# Shaping a nanobody against the phosphocarrier protein HPr

The starting design is a 123-residue nanobody that sits against a largely helical face of its target, the phosphocarrier protein HPr from Lachnospiraceae.

Starting nanobody: QVQLQESGGGLVQAGGSLRLSCAASGQTSSIKAMGWFRQAPGKEREFVALIIIRQVLTYYADSVQGRFTISRDNAETTVYLQMNSLKPEDTAVYYCAASLSYAALYLEDYNYWGQGTQVTVSS

Target HPr: MVSKKIVINNDLGIHLRPAGKLADAGMHYSCSIYLARNGKRVNGKSLLSILSLGIKKGYEVEIQCDGKDEQEALDAFVKILEDNG

A model of the two together, with the target as the first chain:
């Protein structure tokens, strides 16, 4: 299992567009992917679950990936969130 | 290969209502979102509303929130835009669009487009 914490800089937080990119990207990996904040942990491959976190600008989010392709999945999710999250 | 056909446009008095339809055909199983955009003369094409096909999840532009409702017919991949309380500024060509991505908010996120249907709202 690999993980990374990232601060969201997008003015709209993790709204439909970054959440959609995460869900789309997640479909390419066999590992489990989770997004977590303040003890709440959701399936990072599920659009509705990602949106349910209500992540806003300035929030810290943890990405957790566990499986064969865990590092590739982590790198992809970090890039999506850093490129305008 | 997806084809989109809009219908339901026309002339209506301010305060009136219209219902637009968009029928998708072809390889529709790959569509993740469908939306409506509009373009008034001399302006950029702008987002109106979208629906994520498999979930009950809809988004609206601020200018139409509370007046327009997007919905779908699950059986035929048909999407509707119910437009109520129409204003002259709603006058535009309305385009149906379909996306293969959940990231379906901006023009560049949509892969397929209809030819458009004219909506004219007179005062």
């Amino acid at each position: 299992m690999v993980s990374k914490k990232i601060v969201i800089n997008n003015d709209l937080g993790i709204h439909l567009r970054p959440a959609g990119k995460l869900a789309d990207a997640g479909m390419h990996y066999s590992c489990s992917i989770y997004l977590a904040r303040n003890g709440k942990r959701v399936n990072g491959k599920s659009l509705l679950s990602i949106l349910s976190l209500g992540i806003k600008k300035g929030y810290e989010v943890e990405i957790q990936c566990d499986g064969k392709d865990e590092q590739e999945a982590l790198d992809a999710f970090v890039k999506i969130l850093e490129d305008n999250g | 290969q997806v084809q989109l056909q809009e219908s339901g446009g026309g002339l209506v008095q301010a305060g009136g209502s219209l219902r637009l339809s968009c029928a998708a055909s072809g390889q529709t199983s790959s569509i993740k979102a469908m939306g409506w955009f509009r373009q008034a003369p001399g302006k950029e094409r702008e987002f109106v509303a979208l629906i994520i096909i498999r979930q009950v999840l809809t988004y609206y532009a601020d200018s139409v929130q509370g007046r327009f409702t997007i919905s779908r017919d699950n059986a035929e991949t048909t999407v509707y835009l119910q437009m109520n309380s129409l204003k002259p500024e709603d006058t535009a060509v309305y385009y149906c669009a379909a996306s293969l991505s959940y990231a379906a908010l901006y023009l560049e996120d949509y892969n397929y487009w209809g030819q458009g249907t004219q909506v004219t709202v007179s005062s």

Residues are numbered sequentially along each chain, not by an antibody scheme. Every structure and outcome here is computed, with designs judged by their modelled interfaces and never by experiment.

All three of the nanobody's binding loops take part. In CDR1, Lys32 forms a salt bridge with HPr's Asp24. In CDR2, Leu50, Ile52, Gln55 and Tyr59 cover a hydrophobic patch made of HPr's Leu16, Leu47 and Leu48. CDR3 lies along the helix that carries HPr's Arg17, Gly20 and Asp24, hydrogen bonding to the aspartate and pairing its own Glu108 and Asp109 with the arginine.

Each design is made from the best design so far and compared with it.

## 1. What does p.Gln55Val do in CDR2?

Prediction: The replacement is tolerated in silico, with no clear change, and is not carried forward. Glutamine and valine both rest against HPr's Leu48. Valine might seem the more natural partner for a leucine, but it reaches no new target residue.

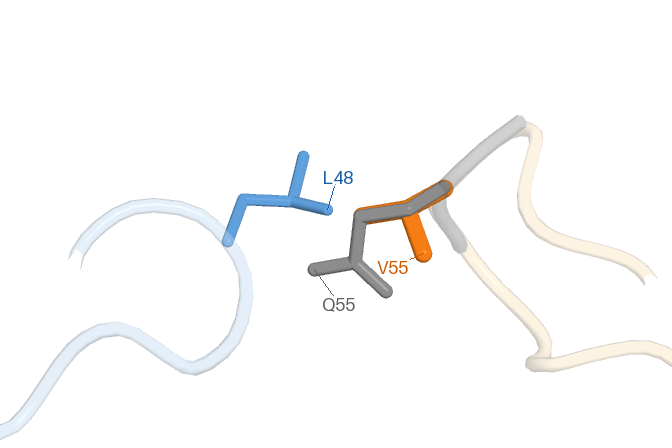
The p.Gln55Val replacement beside HPr's Leu48, with the old side chain gray, the new one orange and the target blue. Only one of the repeated predictions is pictured each time, with dashes for its possible hydrogen bonds; the description keeps to bonds found in a majority of the models.

## 2. How does p.Tyr102Asn/p.Tyr106Ser fare in CDR3?

Prediction: This design underperforms in silico and is set aside. Tyr102 lies against HPr's Gly20, Ala23, Asp24 and Leu47. Asparagine keeps the backbone hydrogen bond to Asp24 and adds further hydrogen bonding there, but gives up the packing against Ala23 and Asp24. Ser106 loses the tyrosine's contact with HPr's Arg17. Reduced packing is a plausible cause, though either replacement could be responsible.

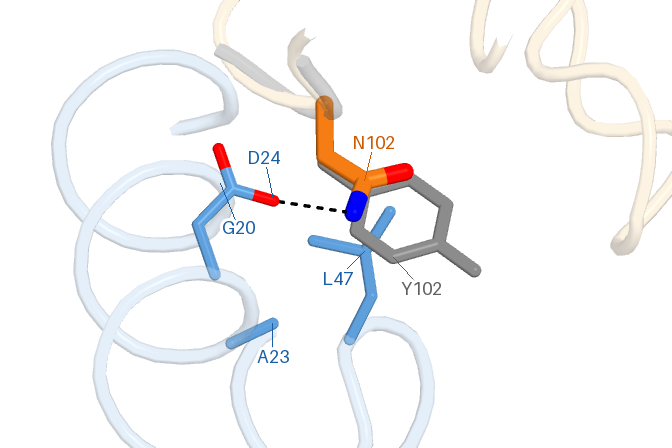
The p.Tyr102Asn replacement among HPr's Gly20, Ala23, Asp24 and Leu47.

## 3. What follows from p.Ala103Gln in CDR3?

Prediction: A large loss is predicted, so alanine stays. Ala103 nestles against HPr's Arg17, Gly20 and Lys21, whereas with glutamine the nanobody cannot be placed reliably. Glycine leaves a shallow hollow on a helix surface, which probably has room for a methyl group but not for a long polar side chain.

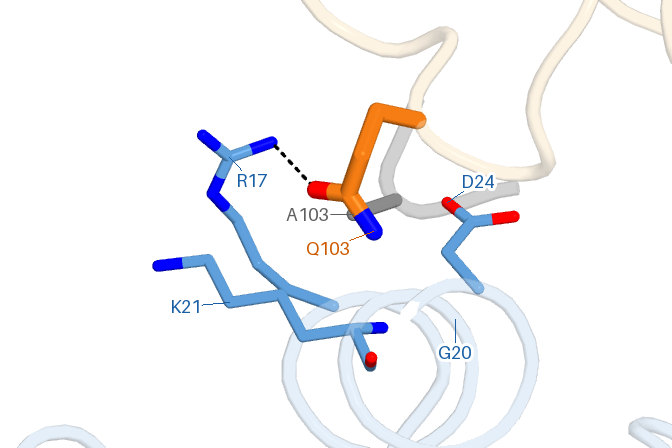
The p.Ala103Gln replacement with HPr's Arg17, Gly20, Lys21 and Asp24.

## 4. What is the effect of p.Leu50Lys in CDR2?

Prediction: It is predicted to be severely damaging and is dropped. Leu50 makes a hydrophobic contact with HPr's Leu16, and the lysine variant has no dependable modelled arrangement. A likely reason is the cost of burying a charge against a leucine, which cannot replace the water that lysine must shed.

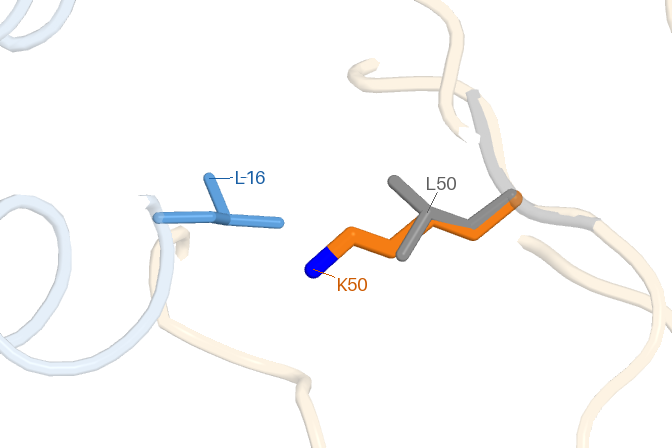
The p.Leu50Lys variant overlaid on the earlier design's pose, beside HPr's Leu16.

## 5. How does p.Asp109Ser in CDR3 compare?

Prediction: Binding is predicted to weaken sharply, and aspartate is retained. Asp109 lies against HPr's Arg17 and forms a salt bridge with it. With serine, the structure of the complex becomes uncertain. A short, neutral hydroxyl cannot balance arginine's charge, which suggests that this ion pair helps anchor the loop.

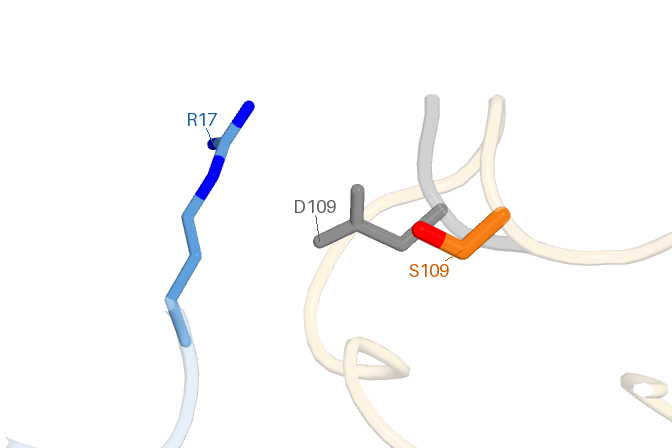
The p.Asp109Ser replacement next to HPr's Arg17.

## 6. What happens with p.Tyr102Glu in CDR3?

Prediction: The design underperforms badly in silico and is discarded. Tyrosine spans HPr's surface from Gly20 and Ala23 to Leu47, while glutamate yields no trustworthy placement. A carboxylate probably suits this site poorly, since the surface is mostly nonpolar and HPr's neighbouring Asp24 is also negative.

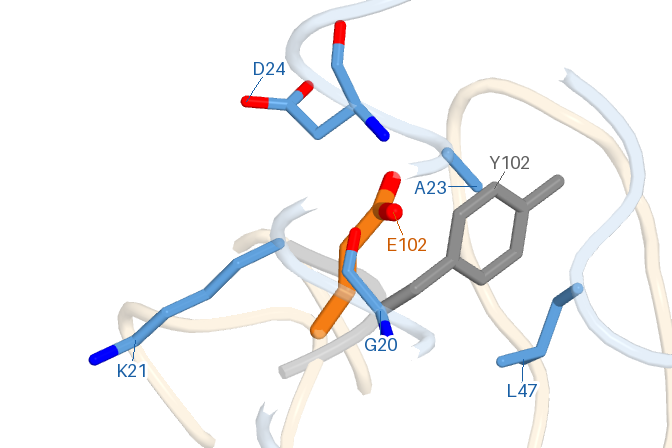
The p.Tyr102Glu replacement among HPr's Gly20, Lys21, Ala23, Asp24 and Leu47.

## 7. What does p.Tyr102Leu do at the same position?

Prediction: It is predicted to be advantageous, and Leu102 is carried forward. Leucine keeps the contacts with HPr's Gly20, Asp24 and Leu47, along with the backbone hydrogen bond to Asp24, but no longer reaches Ala23 in this model. The contacts alone do not explain the gain. A compact aliphatic side chain may simply fit here more comfortably than a large, flat ring.

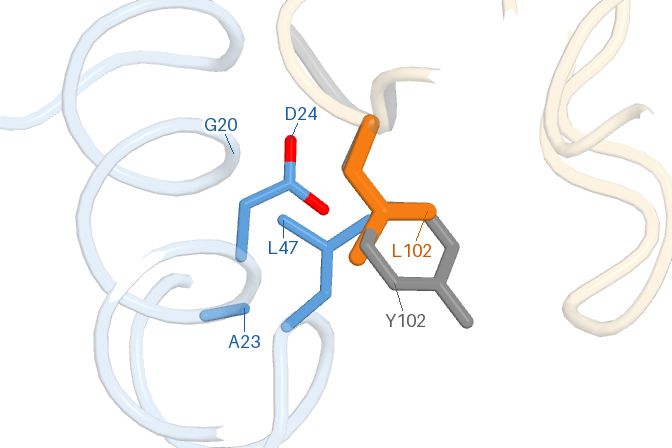
The p.Tyr102Leu replacement with HPr's Gly20, Ala23, Asp24 and Leu47.

## 8. What comes of p.Ser101Thr/p.Ala103Ser in CDR3?

Prediction: The pair brings a predicted loss, and neither replacement is kept. Ser101 hydrogen bonds to HPr's Asp24, which threonine only grazes. Ser103 stays against HPr's Arg17 and Gly20 but lacks alanine's contact with Lys21. Both replacements add a little bulk, so crowding against the helix is plausible, although their effects cannot be separated.

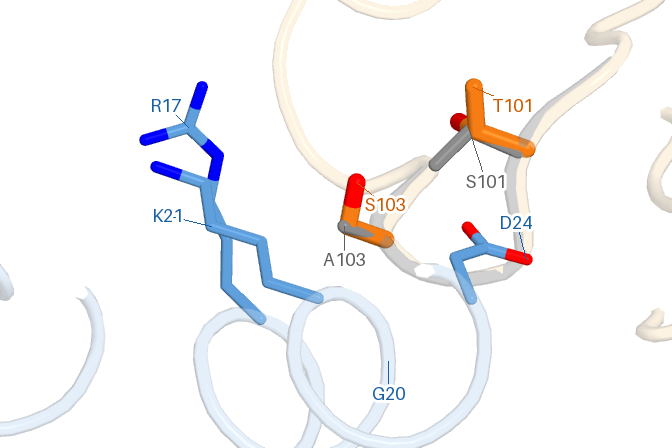
The p.Ser101Thr/p.Ala103Ser replacements with HPr's Arg17, Gly20, Lys21 and Asp24.

## 9. How does p.Tyr59Arg fare in CDR2?

Prediction: It outperforms the best design so far in silico, so Arg59 joins Leu102. Tyrosine rests on HPr's Leu16, whereas arginine only brushes Leu16 and Leu51. Elsewhere, the nanobody's Asp109 regains packing against HPr's Arg17. The benefit may be indirect, as the new side chain's own faint contacts do not account for it.

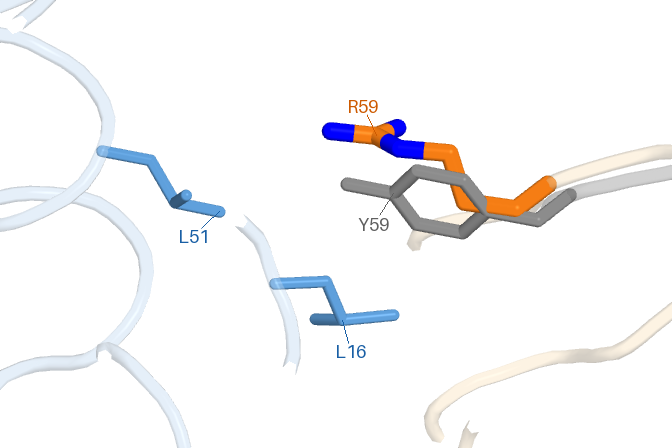
The p.Tyr59Arg replacement near HPr's Leu16 and Leu51.

## 10. What is the effect of p.Asp109Tyr in CDR3?

Prediction: The predicted loss is large, and Asp109 remains. Tyrosine cannot make the salt bridge to HPr's Arg17, and no convincing complex emerges. Small serine and bulky tyrosine both fare poorly here, which points to the negative charge as the feature that matters.

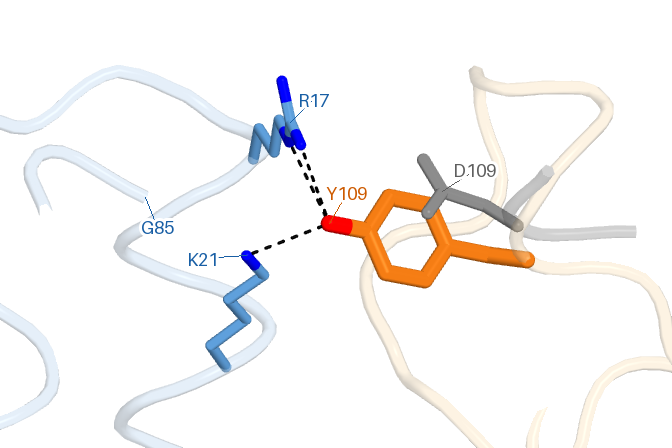
The p.Asp109Tyr replacement with HPr's Arg17, Lys21 and Gly85.

## 11. How does p.Leu102Tyr/p.Leu107Pro in CDR3 compare?

Prediction: This combination is predicted to weaken binding, so both leucines stay. Tyr102 makes its original contacts, including HPr's Ala23. Position 107 has no lasting contact with the target as either leucine or proline, but the nanobody's adjacent Glu108 loses its salt bridge to HPr's Arg17. Undoing the gain of design 7 probably contributes, and proline may also reshape the loop.

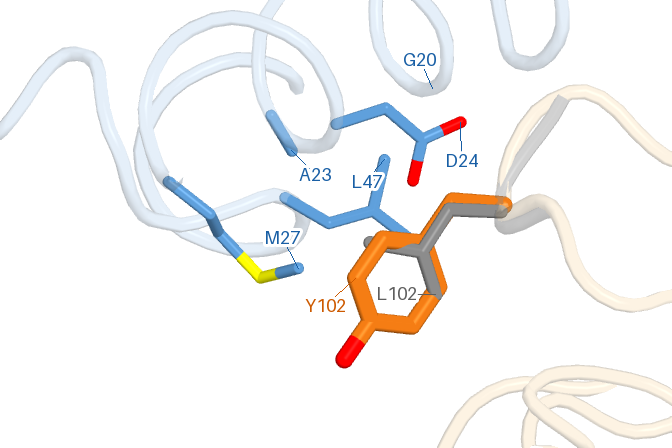
The p.Leu102Tyr replacement among HPr's Gly20, Ala23, Asp24, Met27 and Leu47.

## 12. What follows from p.Ser101Lys in CDR3?

Prediction: It is predicted to be highly damaging and is not adopted. Lysine might be expected to pair with HPr's Asp24, yet it scarcely meets that residue, and serine's hydrogen bond disappears. The nanobody's Ala103 gains a backbone hydrogen bond to Asp24, but both Ala103 and Asp109 lose their packing against HPr's Arg17. The long side chain seems to displace the loop, despite its complementary charge.

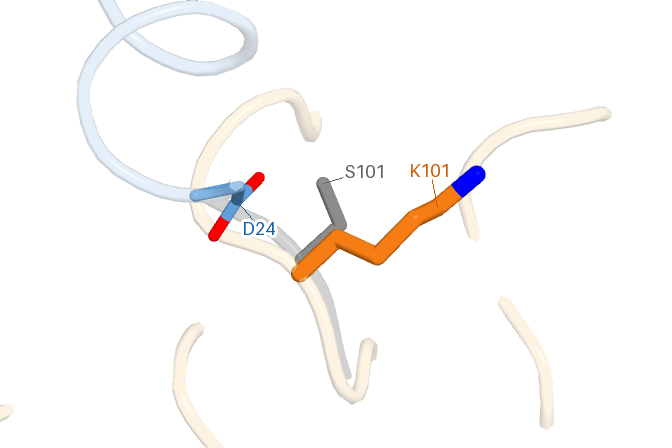
The p.Ser101Lys replacement beside HPr's Asp24.

## 13. What happens with p.Gln55Glu/p.Leu105Glu, across CDR2 and CDR3?

Prediction: The pair is predicted to strengthen binding, and both glutamates are carried forward. Glu55 keeps the contact with HPr's Leu48 and adds Leu47. Where Leu105 touches only HPr's Arg17, Glu105 lies against His15, Leu16 and Arg17, hydrogen bonding to His15 and to the backbone of Leu16 and Arg17. The nanobody's Tyr106 also reaches His15, while its Glu108 loses the salt bridge to Arg17.

Glu105 appears to cap the start of the target helix, where exposed backbone NH groups welcome a carboxylate. That is an attractive explanation, but neither replacement is tested alone, so the gain belongs to the pair.

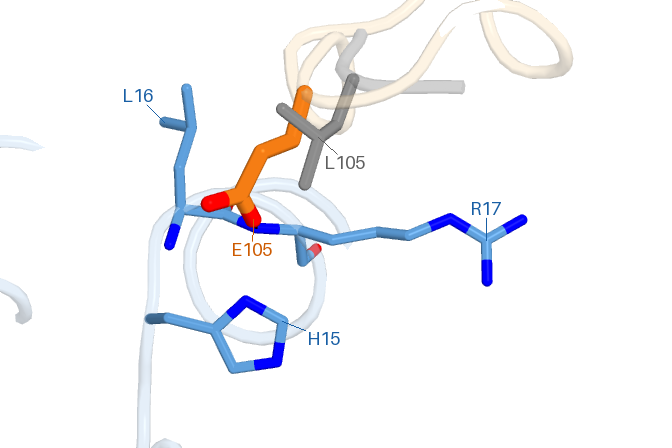
The p.Leu105Glu replacement with HPr's His15, Leu16 and Arg17.

## 14. What does p.Leu102Ala do in CDR3?

Prediction: It underperforms in silico, and leucine is kept. In the best design so far, Leu102 covers HPr's Gly20, Ala23 and Asp24. Alanine preserves the backbone hydrogen bond to Asp24 but otherwise meets only Gly20, so it probably leaves too much of this surface unfilled.

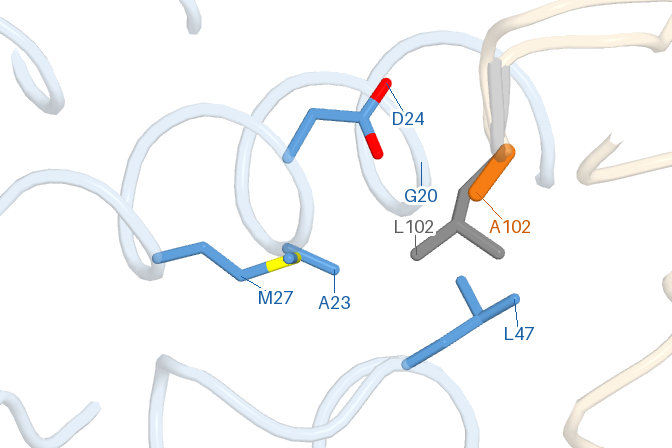
The p.Leu102Ala replacement among HPr's Gly20, Ala23, Asp24, Met27 and Leu47.

## 15. What comes of p.Arg59Tyr/p.Ala103Pro, across CDR2 and CDR3?

Prediction: The result is a steep predicted loss, and the design is dropped. Beforehand, Arg59 skims HPr's Leu16 and Leu51, and Ala103 fits against its Arg17, Gly20 and Lys21. Afterwards the model is too uncertain to assign contacts. Tyr59 is compatible with a well-defined complex in earlier designs, so suspicion falls mainly on proline and its rigid ring, though it is not tested alone.

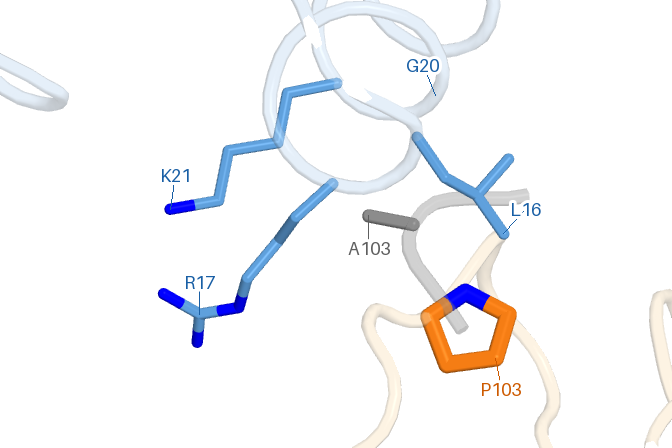
The p.Ala103Pro replacement overlaid on the earlier design's pose, with HPr's Leu16, Arg17, Gly20 and Lys21.

## 16. How does p.Ser101Asn fare in CDR3?

Prediction: Binding is predicted to weaken greatly, so serine stays. Asparagine trades the hydrogen bond to HPr's Asp24 for a glancing contact, and the nanobody's Glu105 and Tyr106 lose their packing against HPr's His15. Threonine, lysine and asparagine all forfeit serine's bond, suggesting that it depends on a small side chain in a precise position.

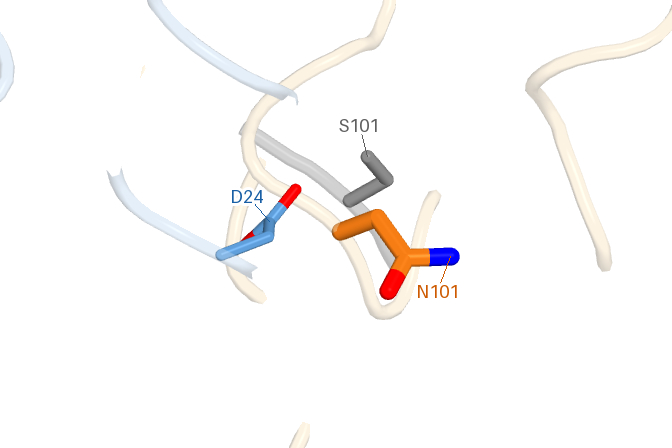
The p.Ser101Asn replacement beside HPr's Asp24.

## Which design is best overall?

Design 13, which carries p.Gln55Glu/p.Tyr59Arg/p.Tyr102Leu/p.Leu105Glu, outperforms the starting nanobody in silico by a wide margin, and its interface is modelled with confidence.

Final nanobody: QVQLQESGGGLVQAGGSLRLSCAASGQTSSIKAMGWFRQAPGKEREFVALIIIREVLTRYADSVQGRFTISRDNAETTVYLQMNSLKPEDTAVYYCAASLSLAAEYLEDYNYWGQGTQVTVSS

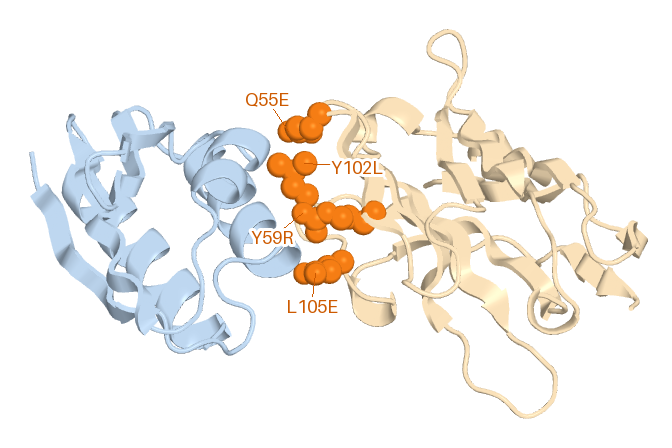
The whole final complex, with HPr pale blue, the nanobody pale orange and the side chains that differ from the start as orange spheres.

## What does this target want from a binder?

The predictions favor a CDR3 that fits closely along HPr's helix. On the nanobody, that means serine at 101 to hydrogen bond with the target's Asp24, a medium-sized hydrophobic leucine at 102, and a small alanine at 103 over the target's Gly20. They also favor aspartate at 109 to pair with HPr's Arg17, whereas the salt bridge from the nanobody's Glu108 appears dispensable. Glutamate at 105, facing the start of the helix, is favored together with glutamate at 55.

Around this core, the nanobody's Leu50, Ile52 and Leu57 give nonpolar cover to HPr's leucine patch, and its Lys32 pairs with HPr's Asp24, although of these only position 50 is probed. Arginine is preferred to tyrosine at nanobody position 59, for reasons that remain unclear.

The predictions argue against enlarging the binder's residue 101 or 103, removing the charge at 109, shrinking 102 to alanine, and placing a charge against nonpolar surface, as with lysine at 50 or glutamate at 102.